Scientist: The target is a TY-Chap N-terminal domain-containing protein from Serinicoccus: MDDIAWTRTREELTAEIGALGDDESLLLAEPDPPGAIGRYVQVSRLGDDLLCECVSAAYADLSPEQTAALQRAGWSDPDRQPRGATSENHVFWGRVEDAAASAAMLVAALQALGTGIPDDGWTWQRVR

The starting nanobody, numbered sequentially rather than by an antibody scheme, is: EVQLVESGGGLVQAGGSLRLSCVASGIDFSRNSFAWYRQPPGNERDWVATIVSDYTFYADSVKGRFTVSRDNAKNTLYLQMNSLEPEDTATYYCWDYNDGIWGQGTLVTVSS

Predicted structure:
Amino acid sequence: MDDIAWTRTREELTAEIGALGDDESLLLAEPDPPGAIGRYVQVSRLGDDLLCECVSAAYADLSPEQTAALQRAGWSDPDRQPRGATSENHVFWGRVEDAAASAAMLVAALQALGTGIPDDGWTWQRVR
Amino acid sequence: EVQLVESGGGLVQAGGSLRLSCVASGIDFSRNSFAWYRQPPGNERDWVATIVSDYTFYADSVKGRFTVSRDNAKNTLYLQMNSLEPEDTATYYCWDYNDGIWGQGTLVTVSS
Repeated sequence: MDDIAWTRTREELTAEIGALGDDESLLLAEPDPPGAIGRYVQVSRLGDDLLCECVSAAYADLSPEQTAALQRAGWSDPDRQPRGATSENHVFWGRVEDAAASAAMLVAALQALGTGIPDDGWTWQRVR
Repeated sequence: EVQLVESGGGLVQAGGSLRLSCVASGIDFSRNSFAWYRQPPGNERDWVATIVSDYTFYADSVKGRFTVSRDNAKNTLYLQMNSLEPEDTATYYCWDYNDGIWGQGTLVTVSS
């Protein structure tokens, strides 16, 4: 499913990813619900690589159906990381040269989680 | 162990066509996402095409001429290259986004 709002989100993510400096990260997160953490995606620039992450059941309240949807969308399980894991999240290794592919995968993660369109209640945070 | 092996390169005249293959082993191919890159002689590696989830993306220089596709039953990624130009001469590599690994490359030479 691809509508105007998701296309805008993907374009915003593409632009933000293209602006990342080496060793910088971009976090996009829901507000924390009571007693839990908000669901999130993150992308970190590591030289010419982009480490993309989507929160897993290790950290957030995800159903088995949501985990399966992430897998169908092309996200790796936390224990399948041949370049070493930095967290217990789902991962996707992008390249700086095709930031749009990473942005598409971040959107696919949010759609698989059923978060709805990110709005001004969400955190968009650049971290060094 | 994850391995990616490209094949199908060779010498072709301008205007011709080639189909490159990238055979993957040691992975759950159907869930993974892939790209083709190329490295022209004496130059840096350039992005060519990507197949990720339900999306395909192409570099402007190859749009309309190249098609990336996959056959999950054969664990194989393809690049169909049509209307080849001498500027397409390069070693072509496949990239596995999920494992962060390159293939060894296959050389394409396009003569005028």

Colleague: Every structure and effect on binding here comes from computation, not experiment.

Scientist: The first candidate has asparagine in place of Asp99 and serine in place of Gly100, in the binder's CDR3. Would dropping it mean missing a better binder?

Colleague: No, drop it; predicted binding declines. In the starting design, our baseline, Asp99 rests against target Pro82, while Gly100 grazes target Arg83 and Trp93. The candidate has no reliable pose to explain the decline.

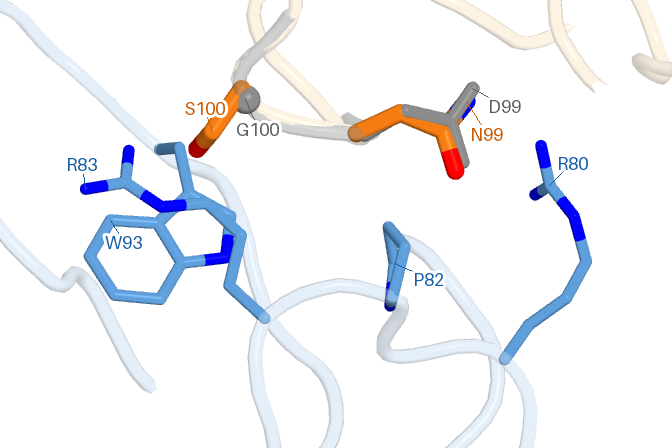
Asn99 and Ser100 overlaid on the baseline pose near target Pro82 and Arg83, with old side chains gray, new ones orange and target residues blue. The close-ups each come from a single predicted structure, whose polar contacts are dashed; the text follows the consensus of the predictions, so the two can differ.

Scientist: Predict how phenylalanine in place of Asn98 and asparagine in place of Gly100 affect complex formation.

Colleague: It is predicted to be disfavoured. Binder Asn98 hydrogen-bonds to the target's Ser76 and Gly74 backbone. A phenylalanine side chain cannot do that, though the new arrangement is uncertain.

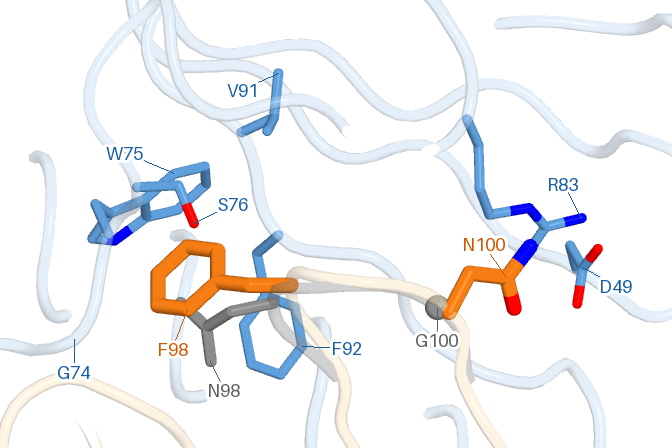
Phe98 and Asn100 overlaid on the baseline pose near target Gly74, Ser76 and Arg83.

Scientist: Does leucine in place of both Arg31 and Phe57 improve recognition of the target?

Colleague: Yes, predicted recognition improves, and this becomes the baseline. In CDR1, Leu31 only brushes target Gln71 and Gly74, as arginine does. In CDR2, Phe57 lies against target helix residues Ala100, Ala101 and Ala104, whereas Leu57 keeps just Ala101. These contacts don't explain the gain, and neither substitution can take sole credit.

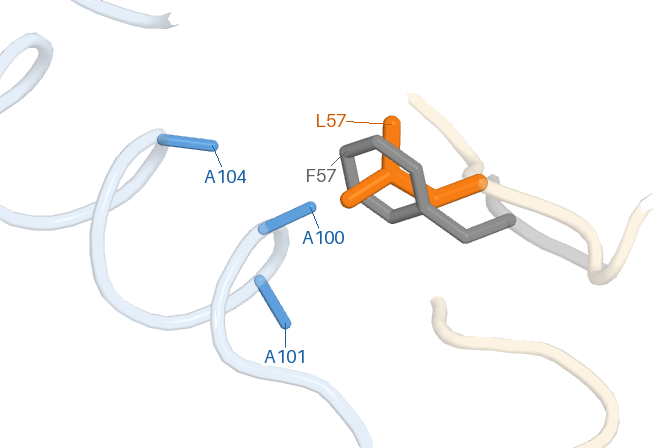
Leucine in place of Phe57 beside target Ala100, Ala101 and Ala104.

Scientist: Do phenylalanine in place of Asn98 and asparagine in place of Asp99 sacrifice binding strength?

Colleague: Yes, predicted strength falls sharply. In this baseline, Asp99 forms a salt bridge with target Arg80. The pair removes that negative charge and Asn98's hydrogen-bonding group, and no dependable pose shows anything replacing them.

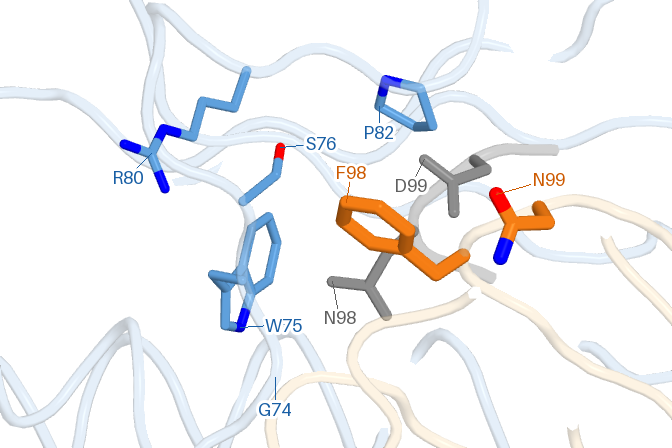
The Phe98 and Asn99 substitutions near target Gly74, Ser76 and Arg80.

Scientist: Would aspartate in place of Tyr55 and glycine in place of Leu57 hurt the binder's grip?

Colleague: Yes, they are expected to weaken it greatly. Tyr55 skims target Ala104 and Met105, and Leu57 meets target Ala101. The new pose is unresolved, but adding charge and removing a side chain probably suits this nonpolar patch poorly.

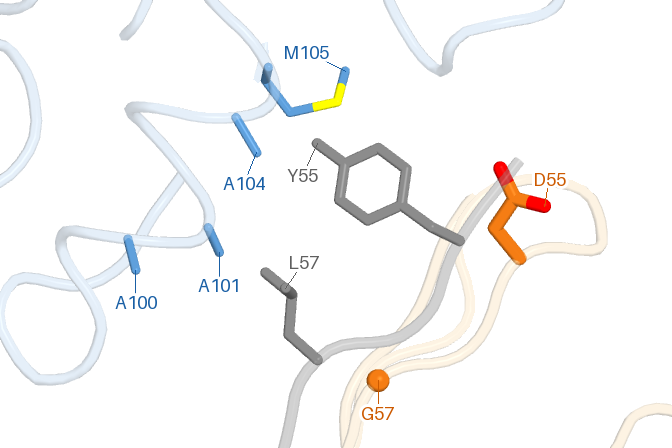
The Asp55 and Gly57 substitutions near target Ala101, Ala104 and Met105.

Scientist: Take leucine in place of Val52 and threonine in place of Asn98. Would I miss a better binder by dropping them?

Colleague: No, predicted binding declines steeply. Val52 in CDR2 sits against target Met105. Leucine may crowd that spot, and threonine may not reach Asn98's partners, but the candidate cannot be placed with confidence.

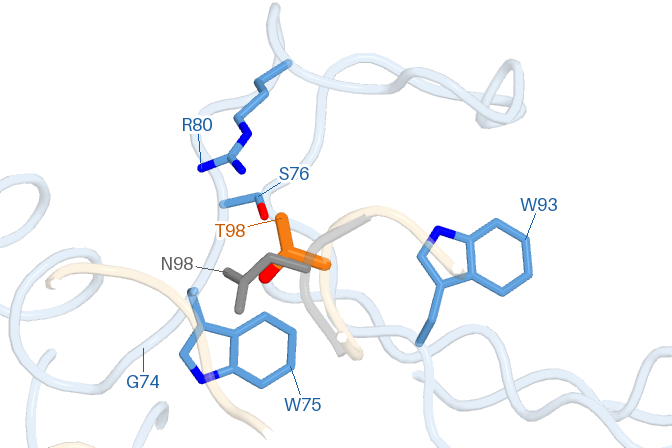
Thr98 overlaid on the baseline pose near target Gly74 and Ser76.

Scientist: What do phenylalanine in place of Tyr97 and serine in place of Gly100 do to complex formation?

Colleague: It is predicted to be strongly disfavoured. Binder Tyr97 lies along a target strand, touching Phe92 and Gly94 and pairing backbones with Trp93, and also hydrogen-bonds to target Asp98. Gly100's backbone bonds to target Arg83. Losing the hydroxyl or glycine's flexibility could matter; no trustworthy pose settles which.

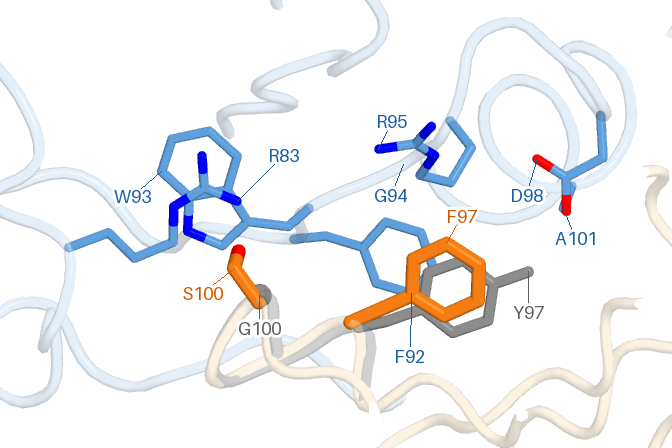
Phe97 and Ser100 overlaid on the baseline pose near target Arg83, Phe92 and Asp98.

Scientist: Do tryptophan in place of Asp99 and tyrosine in place of Gly100 improve recognition?

Colleague: No, modelled recognition worsens. Tyr100 hydrogen-bonds to target Asp49 and Arg95 and leans on Arg83, while binder Trp47 and Tyr55 gain contacts. But Trp99 finds no steady partner, so the salt bridge goes. Binder Trp95 also loses target Trp93, and binder Tyr37 stops packing against target Arg95. The losses apparently outweigh the gains.

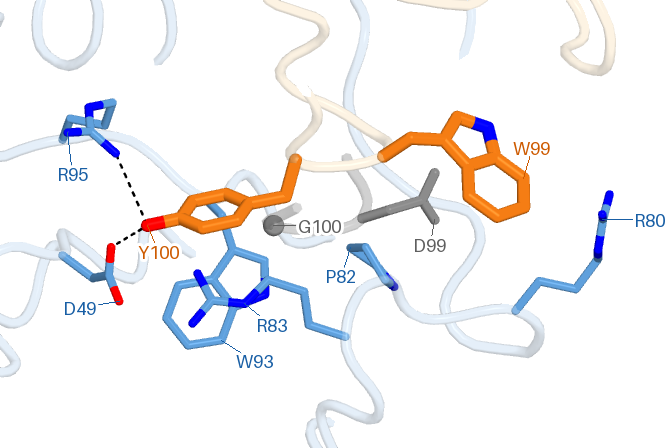
The Trp99 and Tyr100 substitutions near target Asp49, Arg80, Arg83 and Arg95.

Scientist: Do glycine in place of Ser53 and isoleucine in place of Tyr97 sacrifice strength?

Colleague: Yes, a large loss is predicted. Ser53 in CDR2 touches target Ala73, and glycine removes that side chain. Branched isoleucine may fit the strand less well than a flat ring, though the new contacts are unknown.

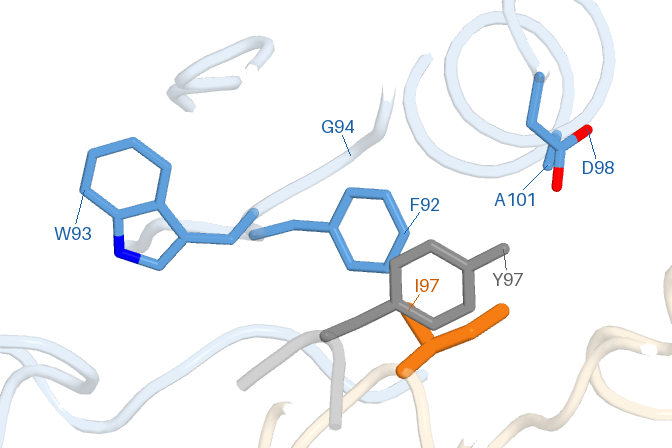
Isoleucine in place of Tyr97 near target Phe92, Gly94 and Asp98.

Scientist: Would phenylalanine in place of Tyr97 and arginine in place of Asp99 hurt the grip?

Colleague: Yes, computed binding is far weaker, with no settled pose. Phenylalanine lacks the hydroxyl that bonds to target Asp98, and arginine could repel target Arg80, which aspartate attracts.

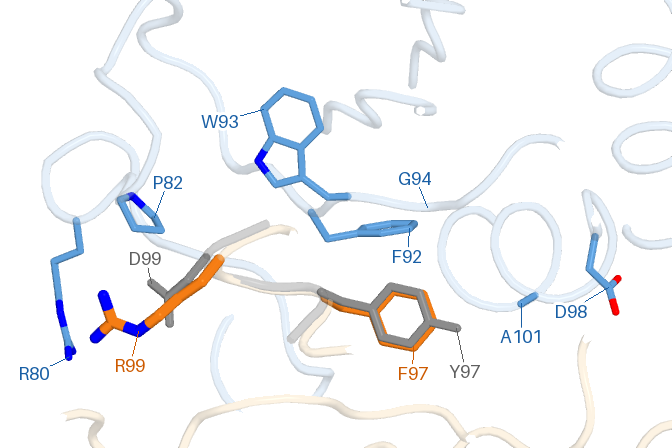
The Phe97 and Arg99 substitutions near target Arg80, Phe92 and Asp98.

Scientist: Suppose I drop the candidate with phenylalanine in place of Leu57 and asparagine in place of Asp99. Am I missing a better binder?

Colleague: No, predicted binding declines greatly. It restores the original ring beside target Ala101 and removes the charge facing target Arg80. The pose is uncertain, and either change may contribute.

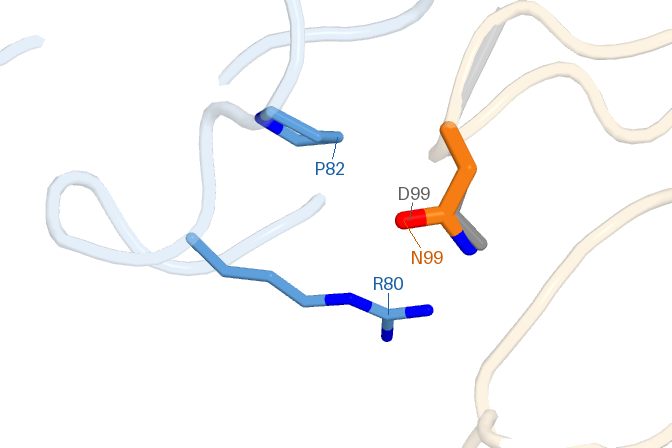
Asn99 overlaid on the baseline pose near target Arg80 and Pro82.

Scientist: Predict complex formation with arginine in place of Leu31 and methionine in place of Tyr97.

Colleague: It is predicted to be heavily disfavoured, without a reliable pose. Leu31 hardly meets the target, so losing Tyr97's ring and hydroxyl seems the likelier cause, though this pair doesn't isolate it.

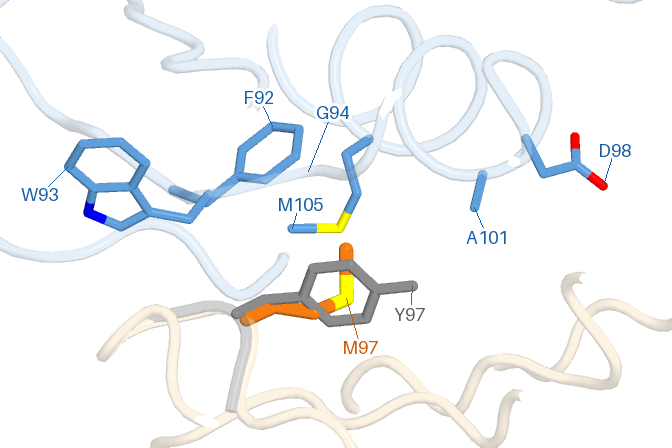
Methionine in place of Tyr97 near target Phe92, Trp93 and Asp98.

Scientist: Do arginine in place of Leu31 and asparagine in place of Asp99 confer better recognition?

Colleague: No, predicted recognition worsens. Arg31 merely grazes target Asp77. Asn99 trades the salt bridge and close packing for glancing contacts with target Pro82, Arg83 and Trp93, apparently without compensation.

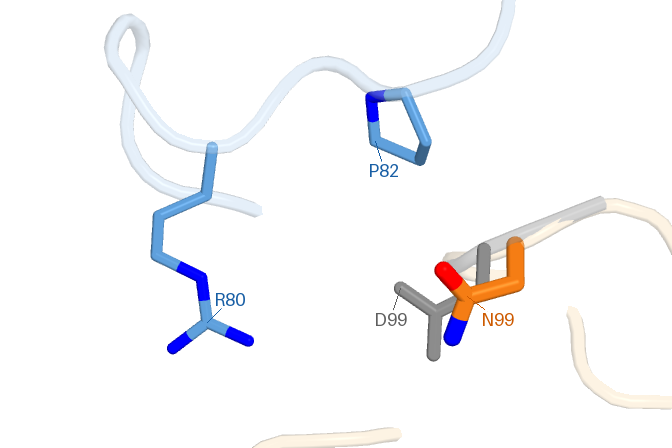
Asparagine in place of Asp99 near target Arg80 and Pro82.

Scientist: Do tryptophan in place of Tyr97 and isoleucine in place of Asp99 cost binding strength?

Colleague: Yes, the predicted cost is large. Tryptophan is aromatic but may be too bulky against the strand, and isoleucine cannot pair with target Arg80. No clear pose confirms either explanation.

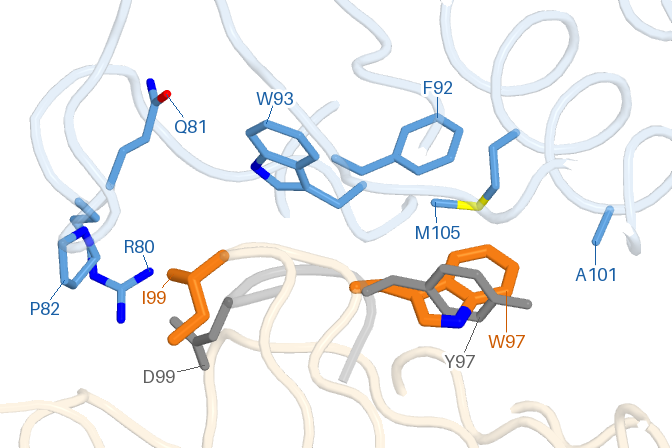
The Trp97 and Ile99 substitutions near target Arg80, Pro82 and Phe92.

Scientist: Would threonine in place of Ser53 and valine in place of Gly100 loosen the grip?

Colleague: Yes, weaker binding is expected. Position 53 moves from target Ala73 to Arg72, touching it and bonding to its backbone. Val100 meets target Trp93 instead of bonding to Arg83, while binder Trp95 and Tyr97 lose their hydrogen bonds to Trp93. The added bulk may displace CDR3 from the strand.

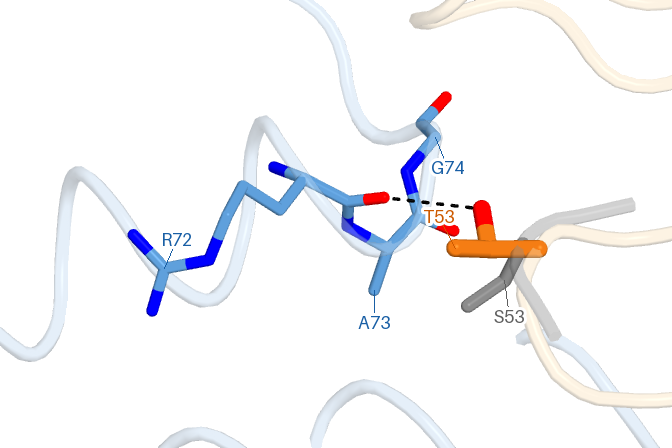
Threonine in place of Ser53 near target Arg72, Ala73 and Gly74.

Scientist: Consider valine in place of Trp95 and methionine in place of Tyr97. Would dropping them forfeit a better binder?

Colleague: No, predicted binding is far poorer. Binder Trp95 lies against target Trp93 and Arg95 and bonds to Trp93's backbone. Removing both rings probably strips away much of the strand contact, although the resulting pose is unclear.

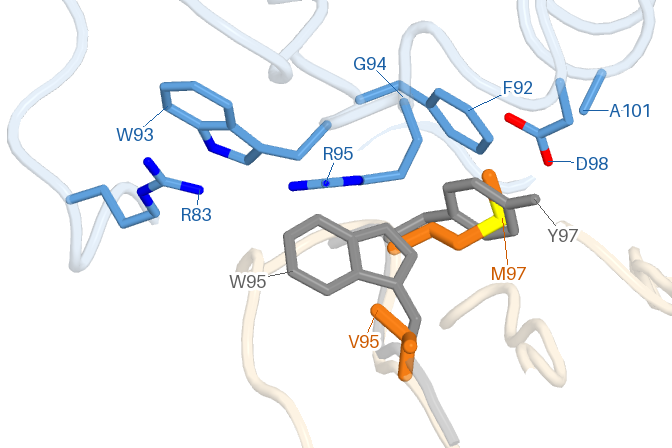
Val95 and Met97 overlaid on the baseline pose near target Phe92, Trp93 and Arg95.

Scientist: How do aspartate in place of Tyr97 and arginine in place of Asp99 affect complex formation?

Colleague: It is predicted to be strongly disfavoured. No convincing pose emerges, but in the baseline geometry each could face a like charge: Asp97 near target Asp98, and Arg99 near target Arg80.

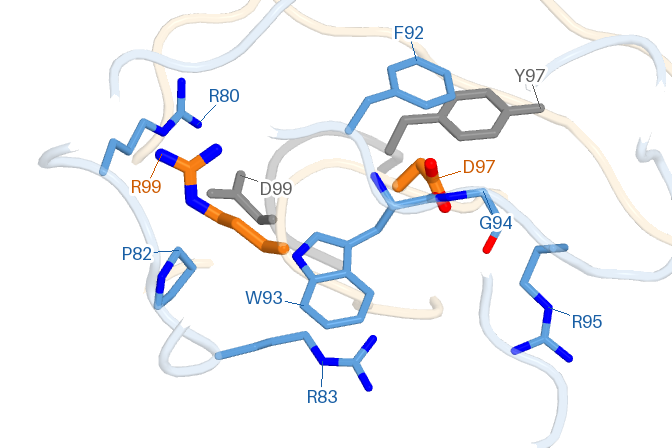
Asp97 and Arg99 overlaid on the baseline pose near target Arg80, Phe92 and Trp93.

Scientist: Do tyrosine in place of Asn98 and asparagine in place of Asp99 improve recognition?

Colleague: Yes, predicted recognition improves greatly, and this becomes the baseline. Position 98 leaves target Gly74 and Ser76 to hydrogen-bond with the target's Arg80 backbone and rest on Pro82. Asn99 only brushes target Arg83. The pose shifts: binder Tyr37 gains a hydrogen bond to target Arg95, Tyr55 meets target Arg10, and Leu57 reaches target Ala100. Binder Trp95 and Tyr97 give up their bonds to target Trp93.

The much poorer Phe98 and Asn99 candidate differs only by tyrosine's hydroxyl, which suggests the new backbone bond matters. Whether Asn99 helps or is simply tolerated remains open.

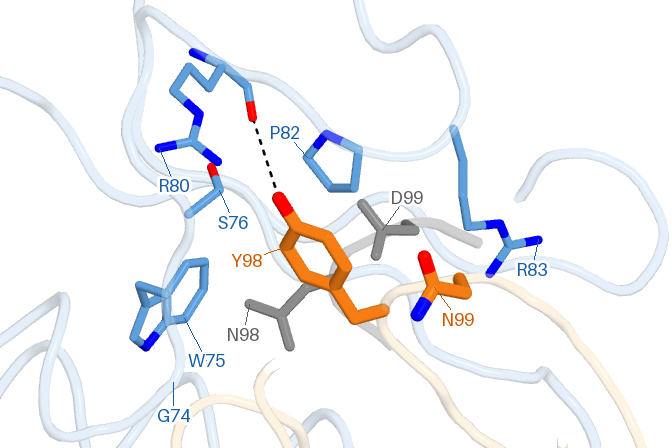
The Tyr98 and Asn99 substitutions near target Ser76, Arg80, Pro82 and Arg83.

Scientist: Do valine in place of Tyr98 and glutamine in place of Gly100 sacrifice strength?

Colleague: Yes, predicted strength drops steeply. Val98 loses tyrosine's hold on target Arg80 and Pro82 and only skims Gly74 and Ser76. Where glycine grazes target Arg83, Gln100 settles against target Trp93, and binder Tyr97 loses its backbone bond to Arg83. CDR3 appears to lose its purchase on that target loop.

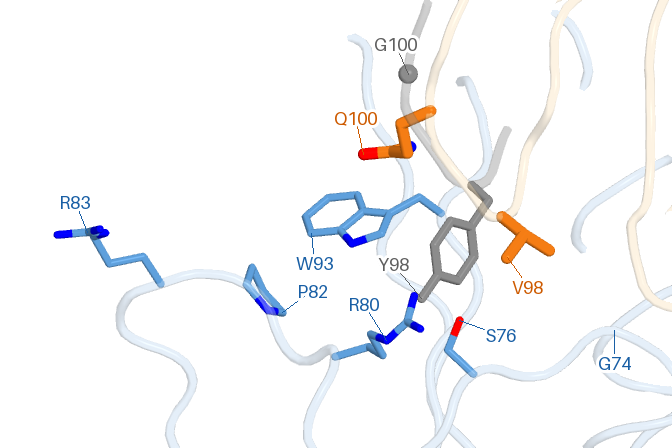
The Val98 and Gln100 substitutions near target Arg80, Pro82, Arg83 and Trp93.

Scientist: Which design comes out best?

Colleague: The one carrying Leu31, Leu57, Tyr98 and Asn99. It has a confidently modelled interface and is predicted to bind far better than the start: EVQLVESGGGLVQAGGSLRLSCVASGIDFSLNSFAWYRQPPGNERDWVATIVSDYTLYADSVKGRFTVSRDNAKNTLYLQMNSLEPEDTATYYCWDYYNGIWGQGTLVTVSS

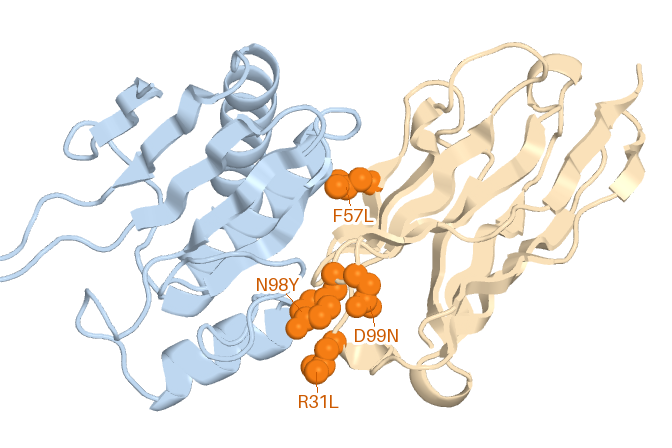
The final complex, with the target pale blue, the binder pale orange and side chains that differ from the start as orange spheres.

Scientist: So what does this target want from a binder?

Colleague: The predictions favour aromatic side chains that can also hydrogen-bond. Binder Tyr97 joins target Phe92 and Asp98, while Tyr98, alongside Asn99, holds the target loop at Arg80 and Pro82. Binder Trp95 and framework residues Tyr37 and Trp102 gather around target Arg95. On the target helix bearing Ala100, Ala101, Ala104 and Met105, the favoured cover is largely nonpolar, from binder Val52, Tyr55 and Leu57. The salt bridge to target Arg80 and the bonds to target Trp93 appear dispensable when a shifted pose supplies other contacts.

The predictions argue against replacing binder Tyr97, giving Gly100 a side chain, putting a purely nonpolar residue at 98, or placing arginine at 99. All these substitutions come in pairs, so advice on any single position remains an inference.